Mutating a nanobody against a Fibrobacter DUF4258 protein

The starting design was a 122-residue nanobody with no settled position on its target, a DUF4258 domain-containing protein from Fibrobacter. All structures and binding effects described here were computed, and none was measured in an experiment.

The target sequence, possibly one domain of the full protein: MNITEHALDRMLERGFTPEMLGKFLNSAYRIETANDGRYKLIGVVDGVSWTLIVESDMYTVVTVRRSHGGET

The starting nanobody: EVQVVESGGGLVQPGGSLRLSCAASGFTFSTRVFLVGWYRQAPGNQHERVAIIFRDGSTNYPDSVKGRFTISRDNAKNTGYLQMNSLKSEDTAVYYCATAAEIRSGWYRRYWGQGTQVTVSS

In silico complex, binder last:
């Protein structure tokens, strides 16, 4: 995965580590459409649901956050 | 066992063509695969998206390969393809196939191949 500077800032701010990213990507997740041709990847790491916003390339992480209620 | 395997890489002269294949086993392309993607990495560079084809047949290419590369899928053979034409030295890289395949209703997993080397050189 390519990680943007904005996504790195959000990872640090929200406690989402590179180890957690590895766990996320190695497990199952849901895919939903997002704005501007982007996608949401919605998955669980250590019992907590996280949402990754990725570009249309399905490779570049734009931001990361805890999942919203409608995403779980 | 679920896996994807790339093939078709090799050495080719500038201006030449190659066709890469991404063979899947353990699941069916037509019913389970949300997307097939090709990515590449040259030494010292980040991975770069090369082509994606979605379940609905829509495609996505970066400007660097648009008009030269064509992604397709053959659901009967469980195989994705990347047709690469008008190859340039800048296209030299290891090429990876990836799928996002449904493993249970609404849940996806990404499967990666081990890569195939493409070298464009005189």
């Amino acid at each position: 995965m390519n990680i943007t500077e904005h996504a790195l800032d959000r990872m640090l701010e929200r406690g989402f580590t590179p180890e957690m990213l590895g766990k996320f990507l190695n497990s199952a997740y849901r895919i939903e459409t997002a704005n501007d041709g982007r996608y949401k990847l919605i998955g669980v790491v250590d019992g907590v649901s996280w949402t990754l916003i990725v570009e249309s390339d399905m490779y570049t992480v734009v931001t990361v956050r805890r999942s919203h209620g409608g995403e779980t | 066992e679920v896996q994807v395997v790339e093939s078709g890489g090799g050495l080719v002269q500038p201006g030449g063509s190659l066709r890469l294949s991404c063979a899947a086993s353990g699941f069916t392309f037509s019913t389970r695969v949300f997307l097939v993607g090709w990515y590449r990495q040259a030494p010292g560079n980040q991975h770069e998206r090369v082509a994606i084809i979605f379940r609905d047949g829509s495609t996505n290419y970066p400007d660097s390969v648009k008009g030269r590369f064509t992604i397709s899928r053959d659901n009967a053979k469980n195989t994705g393809y990347l047709q690469m034409n008008s190859l340039k030295s800048e296209d030299t890289a290891v090429y990876y196939c990836a799928t996002a395949a449904e493993i249970r209703s609404g849940w996806y997993r990404r499967y990666w191949g081990q890569g195939t080397q493409v070298t464009v050189s005189s």

Residues are numbered sequentially along each chain, not by an antibody scheme. Each trial mutated the baseline, meaning the best design up to that point, within the binding loops CDR1, CDR2 and CDR3.

The first trial changed phenylalanine 34 to tyrosine in CDR1, with tryptophan 107 to tyrosine and arginine 109 to leucine in CDR3. The changes seemed to hurt predicted binding. Neither version could be placed reliably on the target, so no contact explained the drop.

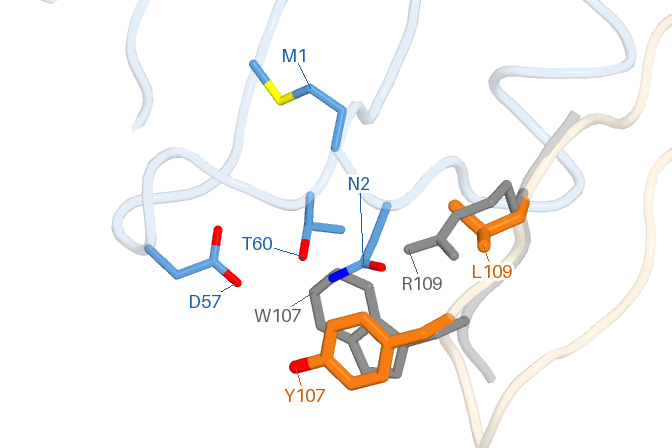
Tryptophan 107 to tyrosine and arginine 109 to leucine, with the old binder laid onto the new pose, old side chains in gray, new ones in orange, and target Met1, Asn2, Asp57 and Thr60 in blue. In every panel, a dashed line is a polar contact in that particular model; the discussion ignores those that don't recur across predictions.

As for phenylalanine 34 to leucine in CDR1, phenylalanine 54 to leucine in CDR2 and arginine 110 to leucine in CDR3, the binder ended up with worse predicted binding. Trading two rings and a positive charge for leucines left its position unresolved.

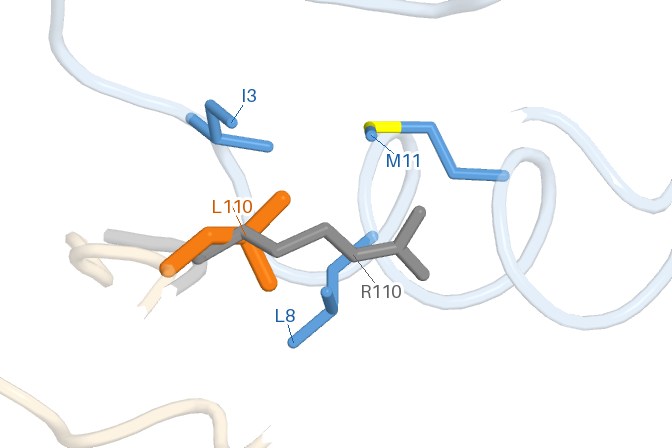
Arginine 110 to leucine near target Ile3, Leu8 and Met11, with the old binder overlaid on the new pose.

Predicted binding after tryptophan 107 to glutamine was weaker. A polar amide replaced a large aromatic side chain in CDR3, but there was no dependable interface to show why that mattered.

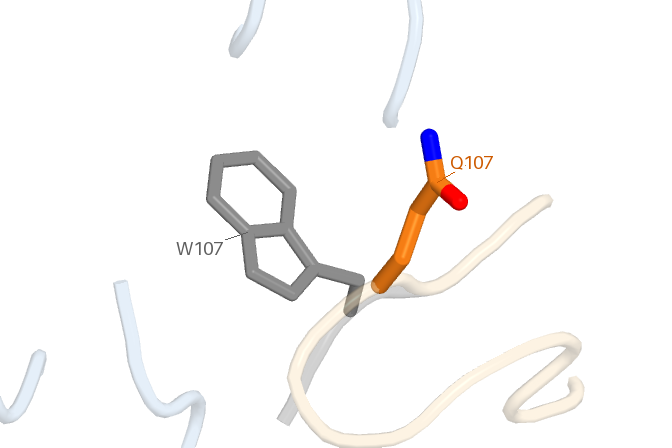
Tryptophan 107 to glutamine, with the old binder overlaid on the new pose and no target residue close enough to draw.

Computed binding strength for the variant with phenylalanine 34 to valine and arginine 109 to histidine seemed lower than for the baseline. Both side chains became smaller, and the placement stayed uncertain.

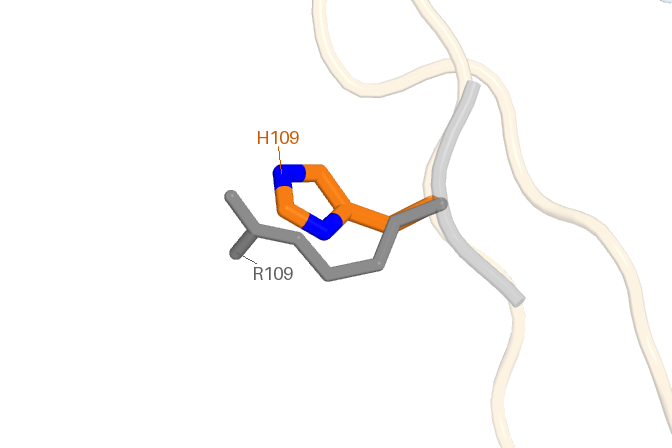
Arginine 109 to histidine, with the old binder overlaid on the new pose and no target residue within drawing range.

With asparagine 60 to serine in CDR2 and tryptophan 107 to tyrosine, modelled engagement of the target waned. These mutations kept one position polar and the other aromatic, and again no clear binding site emerged.

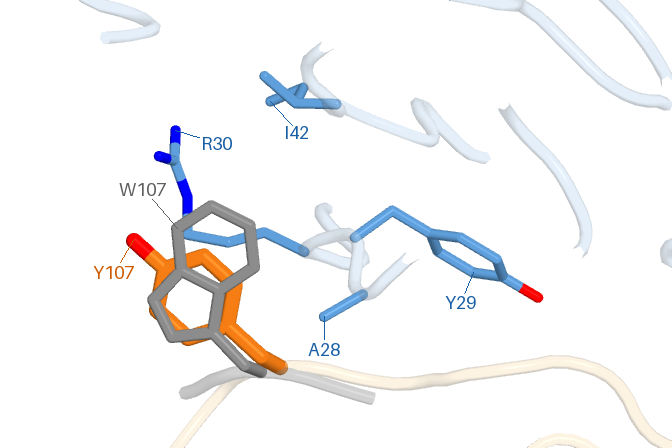
Tryptophan 107 to tyrosine, with target Ala28, Tyr29, Arg30 and Ile42.

The arginine 109 to tryptophan variant showed reduced predicted binding. A large hydrophobic side chain at this point in CDR3 did not anchor the nanobody, and the starting design remained the baseline.

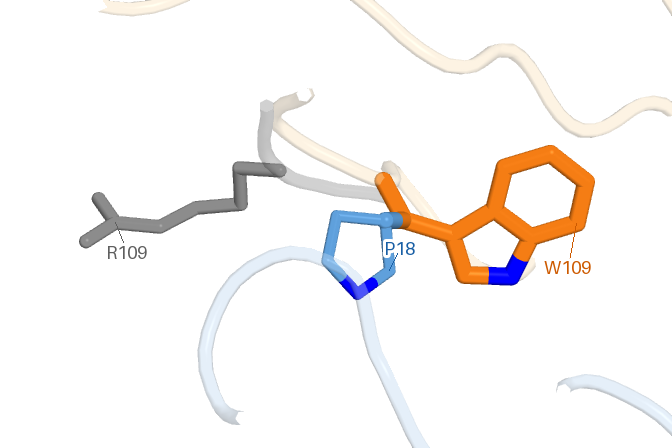
Arginine 109 to tryptophan near target Pro18, with the old binder overlaid on the new pose.

The alanine 100 to leucine change in CDR3 seemed to help predicted binding greatly, and it became the baseline. The nanobody now took up a definite position, with Leu100 resting against target Tyr29 and Ile31. Alanine offers only a methyl group, whereas leucine probably had the reach and shape to cover these two hydrophobic side chains on a target strand. Since nothing else was mutated, the gain belonged to this position.

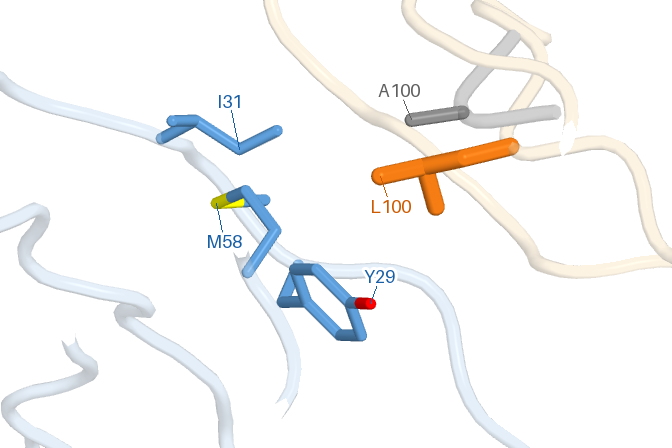
Alanine 100 to leucine, with target Tyr29, Ile31 and Met58.

As for isoleucine 103 to valine, tyrosine 108 to leucine and arginine 109 to lysine, all in CDR3, the binder ended up binding far worse in the prediction. Position 103 still only grazed target Ala28. Leu108 kept the tyrosine's backbone hydrogen bond to target Tyr29 and its contact with Ile31, and also leaned on Tyr29. Lys109 settled against target Ala28, where arginine had brushed Asn26, Ser27 and Ala28. Elsewhere, binder Asn60 lost contact with target Asp57. These modest shifts did not readily explain so large a drop.

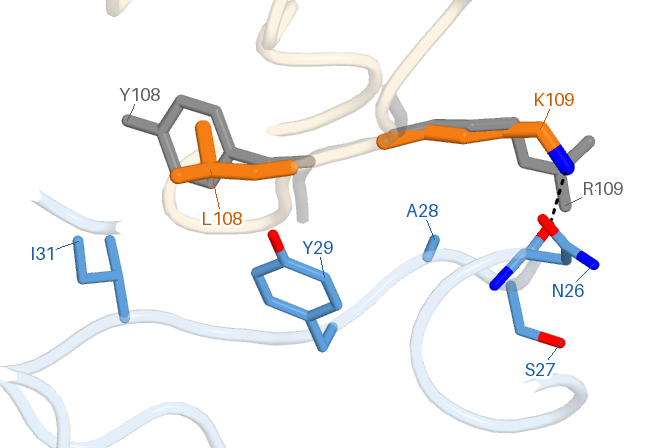
Tyrosine 108 to leucine and arginine 109 to lysine, with target Asn26, Ser27, Ala28, Tyr29 and Ile31.

Predicted binding after leucine 35 to valine in CDR1 and isoleucine 103 to leucine was much weaker. Leu35 had pressed against target Met58, which the shorter valine hardly reached, while position 103 still skimmed target Ala28. Binder Phe34 also came away from target Tyr39 and Met58. New contacts from binder Ile52, Phe54 and Arg110 did not compensate. A loosened CDR1 grip on Met58 was a plausible cause, though the mutations were not tested separately.

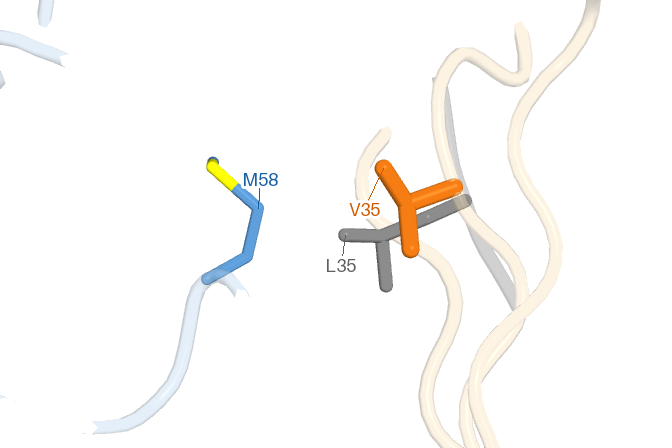
Leucine 35 to valine, with target Met58.

Computed binding strength for the leucine 100 to methionine variant seemed far lower than for the baseline. Methionine still met target Tyr29 and Ile31 and reached Met58 as well. Binder Ile52 gained contact with target Asp57, and binder Arg110 bonded to the Met58 backbone, but binder Phe34 lost target Tyr39. The flexible, unbranched side chain may have fitted less snugly than leucine despite its longer reach.

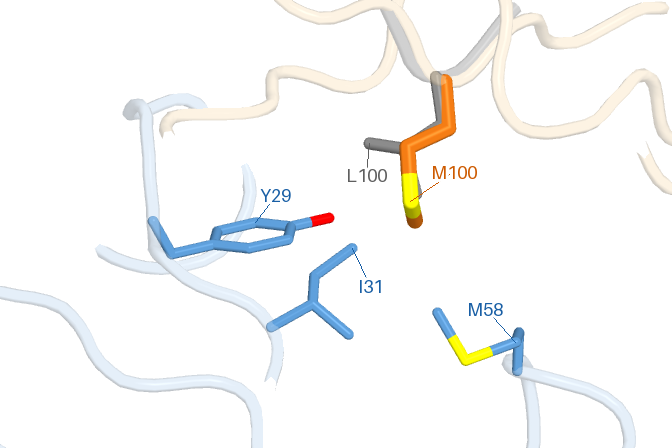
Leucine 100 to methionine, with target Tyr29, Ile31 and Met58.

With phenylalanine 54 to leucine and arginine 104 to serine, modelled engagement of the target intensified, and both mutations joined the baseline. Phe54 had lain against target Met58, while Leu54 touched both Met58 and target Tyr39. Position 104 in CDR3 made no lasting contact in either form, and a backbone hydrogen bond from binder His47 to target Tyr59 disappeared. Leucine may have suited the hydrophobic patch better, but removing the charge at 104 could also have contributed.

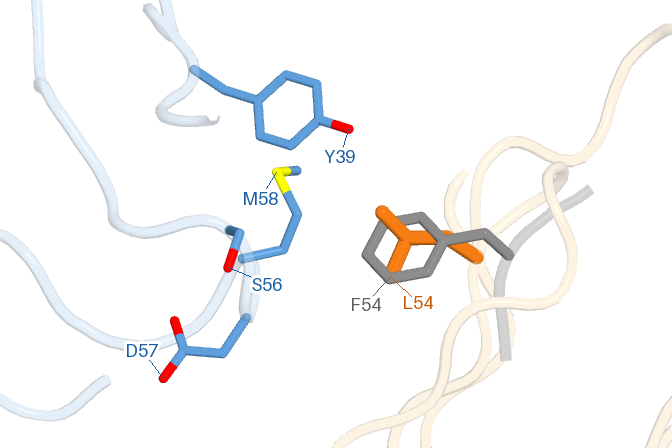
Phenylalanine 54 to leucine, with target Tyr39, Ser56, Asp57 and Met58.

The variant with arginine 32 to serine in CDR1, aspartate 56 to serine in CDR2 and alanine 101 to proline in CDR3 showed improved predicted binding, and all three were carried forward. None of these positions consistently touched the target before or after, but binder Asn60 gained a hydrogen bond to the backbone of target Asp57. The benefit was presumably indirect. Proline might have stiffened the loop beside Leu100, for example, although no single mutation could be credited.

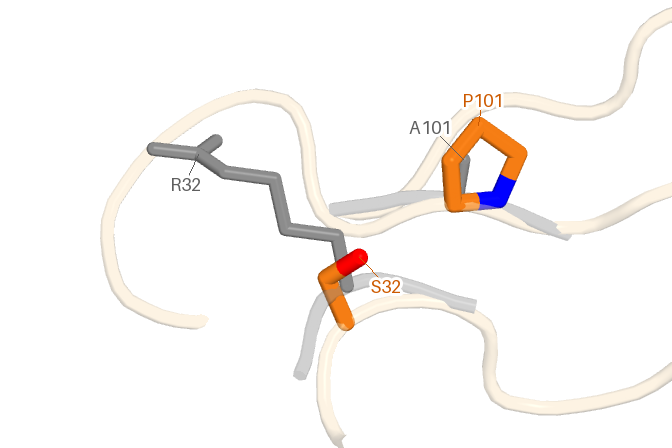
Arginine 32 to serine and alanine 101 to proline, with no target residue near enough to draw.

Changing asparagine 60 to aspartate and tryptophan 107 to tyrosine seemed to hurt predicted binding. Asp60 stayed against target Asp57 but lost the hydrogen bond to its backbone and brought two negative charges together. Unlike asparagine, a charged aspartate side chain cannot donate a hydrogen bond, which made it a likely culprit. Tyr107 may have shared the blame, as it kept target Tyr29 and Arg30 but gave up Ala28.

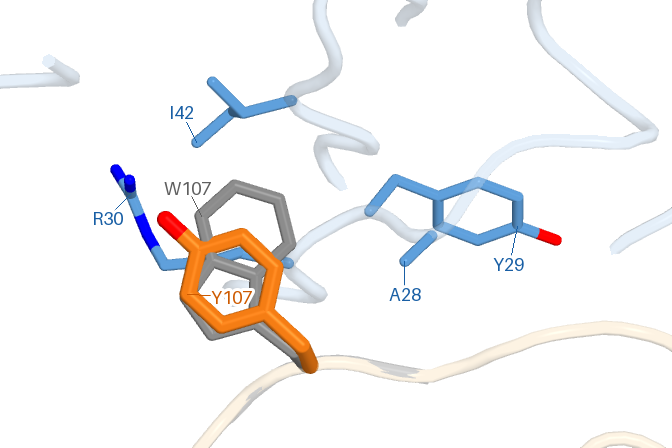
Tryptophan 107 to tyrosine, with target Ala28, Tyr29, Arg30 and Ile42.

As for phenylalanine 34 to leucine alone, the binder ended up with far worse predicted binding. The ring had spanned target Ile31, Tyr39 and Met58, and leucine retained only Met58. Binder Asn60 also lost its hydrogen bond, while binder Arg109 picked up target Ala28. A broad, flat ring apparently bridged this hydrophobic surface in a way the smaller leucine could not.

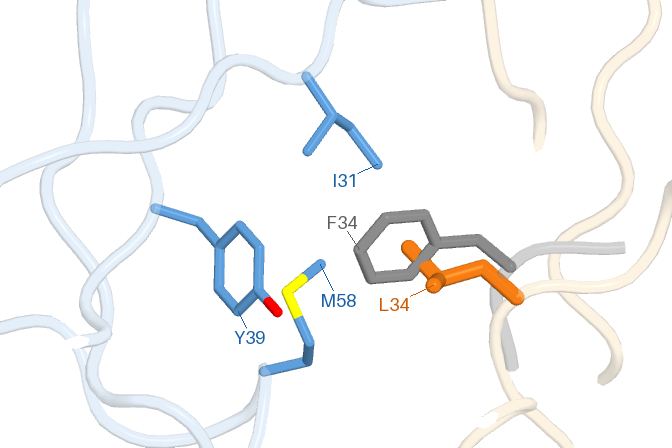
Phenylalanine 34 to leucine, with target Ile31, Tyr39 and Met58.

Predicted binding after leucine 54 to tyrosine, tyrosine 108 to valine and arginine 109 to histidine was much weaker. Tyr54 stayed on target Met58 and added a hydrogen bond to the backbone of target Ser56. Val108 preserved the backbone pairing with target Tyr29 and the contact with Ile31, and added packing against Tyr29. His109, like the baseline's arginine, bonded to the backbone of target Asn26 and touched Ser27. Binder Ile52 gained contact with target Asp57, while binder Asn60 lost its hydrogen bond there. With so much preserved, the contacts left the size of the drop unexplained.

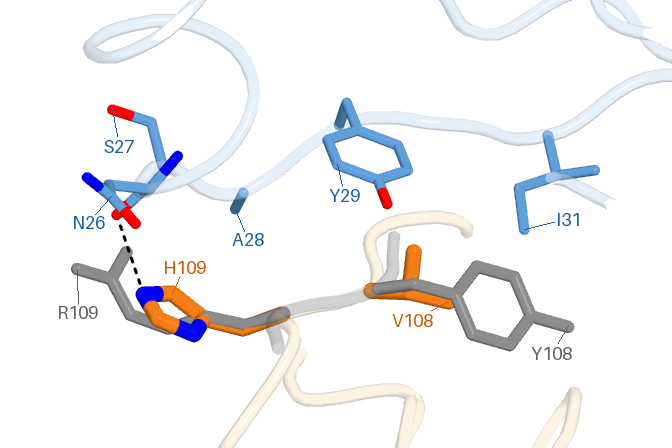
Tyrosine 108 to valine and arginine 109 to histidine, with target Asn26, Ser27, Ala28, Tyr29 and Ile31.

Computed binding strength for leucine 100 to methionine, now made in the updated design, seemed far lower than for the baseline. In this setting both side chains rested on target Tyr29, and the visible loss was the hydrogen bond from binder Asn60 to target Asp57. Methionine had thus fared badly in two backgrounds, suggesting that shape mattered here as well as hydrophobicity.

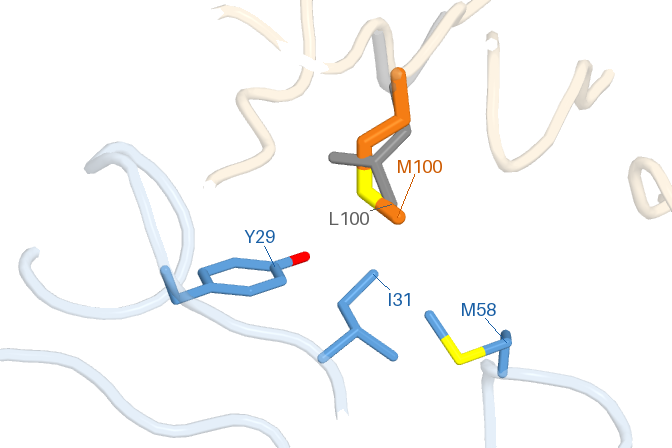
Leucine 100 to methionine, with target Tyr29, Ile31 and Met58.

Modelled engagement of the target by the tryptophan 107 to valine variant persisted essentially unchanged, and the baseline kept its tryptophan. The large ring system had covered target Ala28, Tyr29 and Arg30, whereas valine met only Ala28. However, neighbouring binder Gly106 gained a backbone-to-backbone hydrogen bond with target Ile31. Valine favors extended strands, so better backbone pairing may have offset the lost packing.

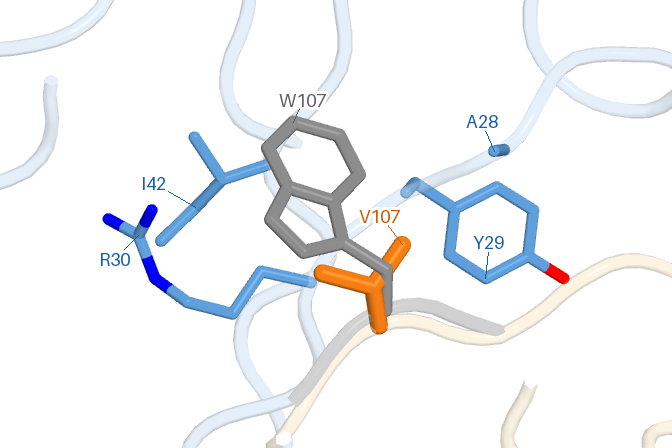
Tryptophan 107 to valine, with target Ala28, Tyr29, Arg30 and Ile42.

The variant with leucine 54 to phenylalanine and leucine 100 to alanine showed sharply reduced predicted binding. Both mutations restored starting residues. Phe54 touched target Tyr39 and Met58, where leucine in this baseline touched only Met58, but Ala100 lost its hold on target Tyr29. Binder Asn60 lost its hydrogen bond too, and new contacts from binder His47, Arg49 and Ile52 did not make up the difference. Given the earlier effect of Leu100 alone, its removal was probably the main cause.

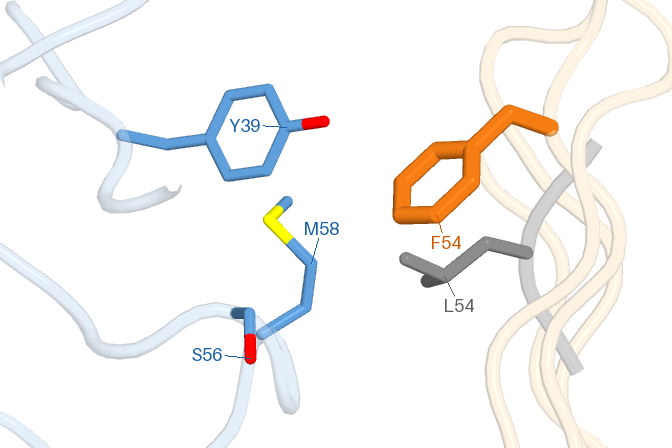
Leucine 54 to phenylalanine, with target Tyr39, Ser56 and Met58.

The best design overall therefore carried arginine 32 to serine, phenylalanine 54 to leucine, aspartate 56 to serine, alanine 100 to leucine, alanine 101 to proline and arginine 104 to serine. It was predicted to bind far better than the start, through a confidently modelled interface.

Its sequence: EVQVVESGGGLVQPGGSLRLSCAASGFTFSTSVFLVGWYRQAPGNQHERVAIILRSGSTNYPDSVKGRFTISRDNAKNTGYLQMNSLKSEDTAVYYCATLPEISSGWYRRYWGQGTQVTVSS

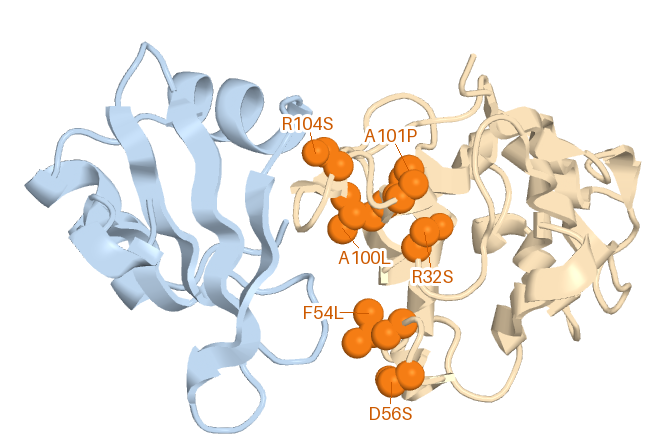
The whole final complex, with the target in pale blue, the binder in pale orange and the side chains that differ from the start as orange spheres.

Against this target, the predictions favored well-fitted hydrophobic side chains over its Tyr29, Ile31, Tyr39 and Met58. The clearest preferences in the binder were a branched leucine at 100 and an aromatic phenylalanine at 34. Leucines at 35 and 54, both against target Met58, were supported only by combined mutations. Beside them, the binder's Ile52 and its framework residues Tyr39 and Arg49 rested on target Tyr59, though these were never varied.

Hydrogen bonds to the target's backbone completed the favored interface. Binder Asn60 offered a neutral amide to target Asp57, binder Tyr108 paired its backbone with target Tyr29, and binder Arg109 bonded to target Asn26. Position 107 accepted tryptophan or valine about equally, so bulk there appeared optional.

The predictions argued against alanine or methionine at 100 and leucine at 34. Less directly, they argued against shortening Leu35, putting a negative charge at 60 beside target Asp57, or replacing Tyr108 and Arg109 together. Several poorer variants gained contacts, so preserving the fit of Leu100 and Phe34, along with the Asn60 hydrogen bond, looked more valuable than simply touching more of the target.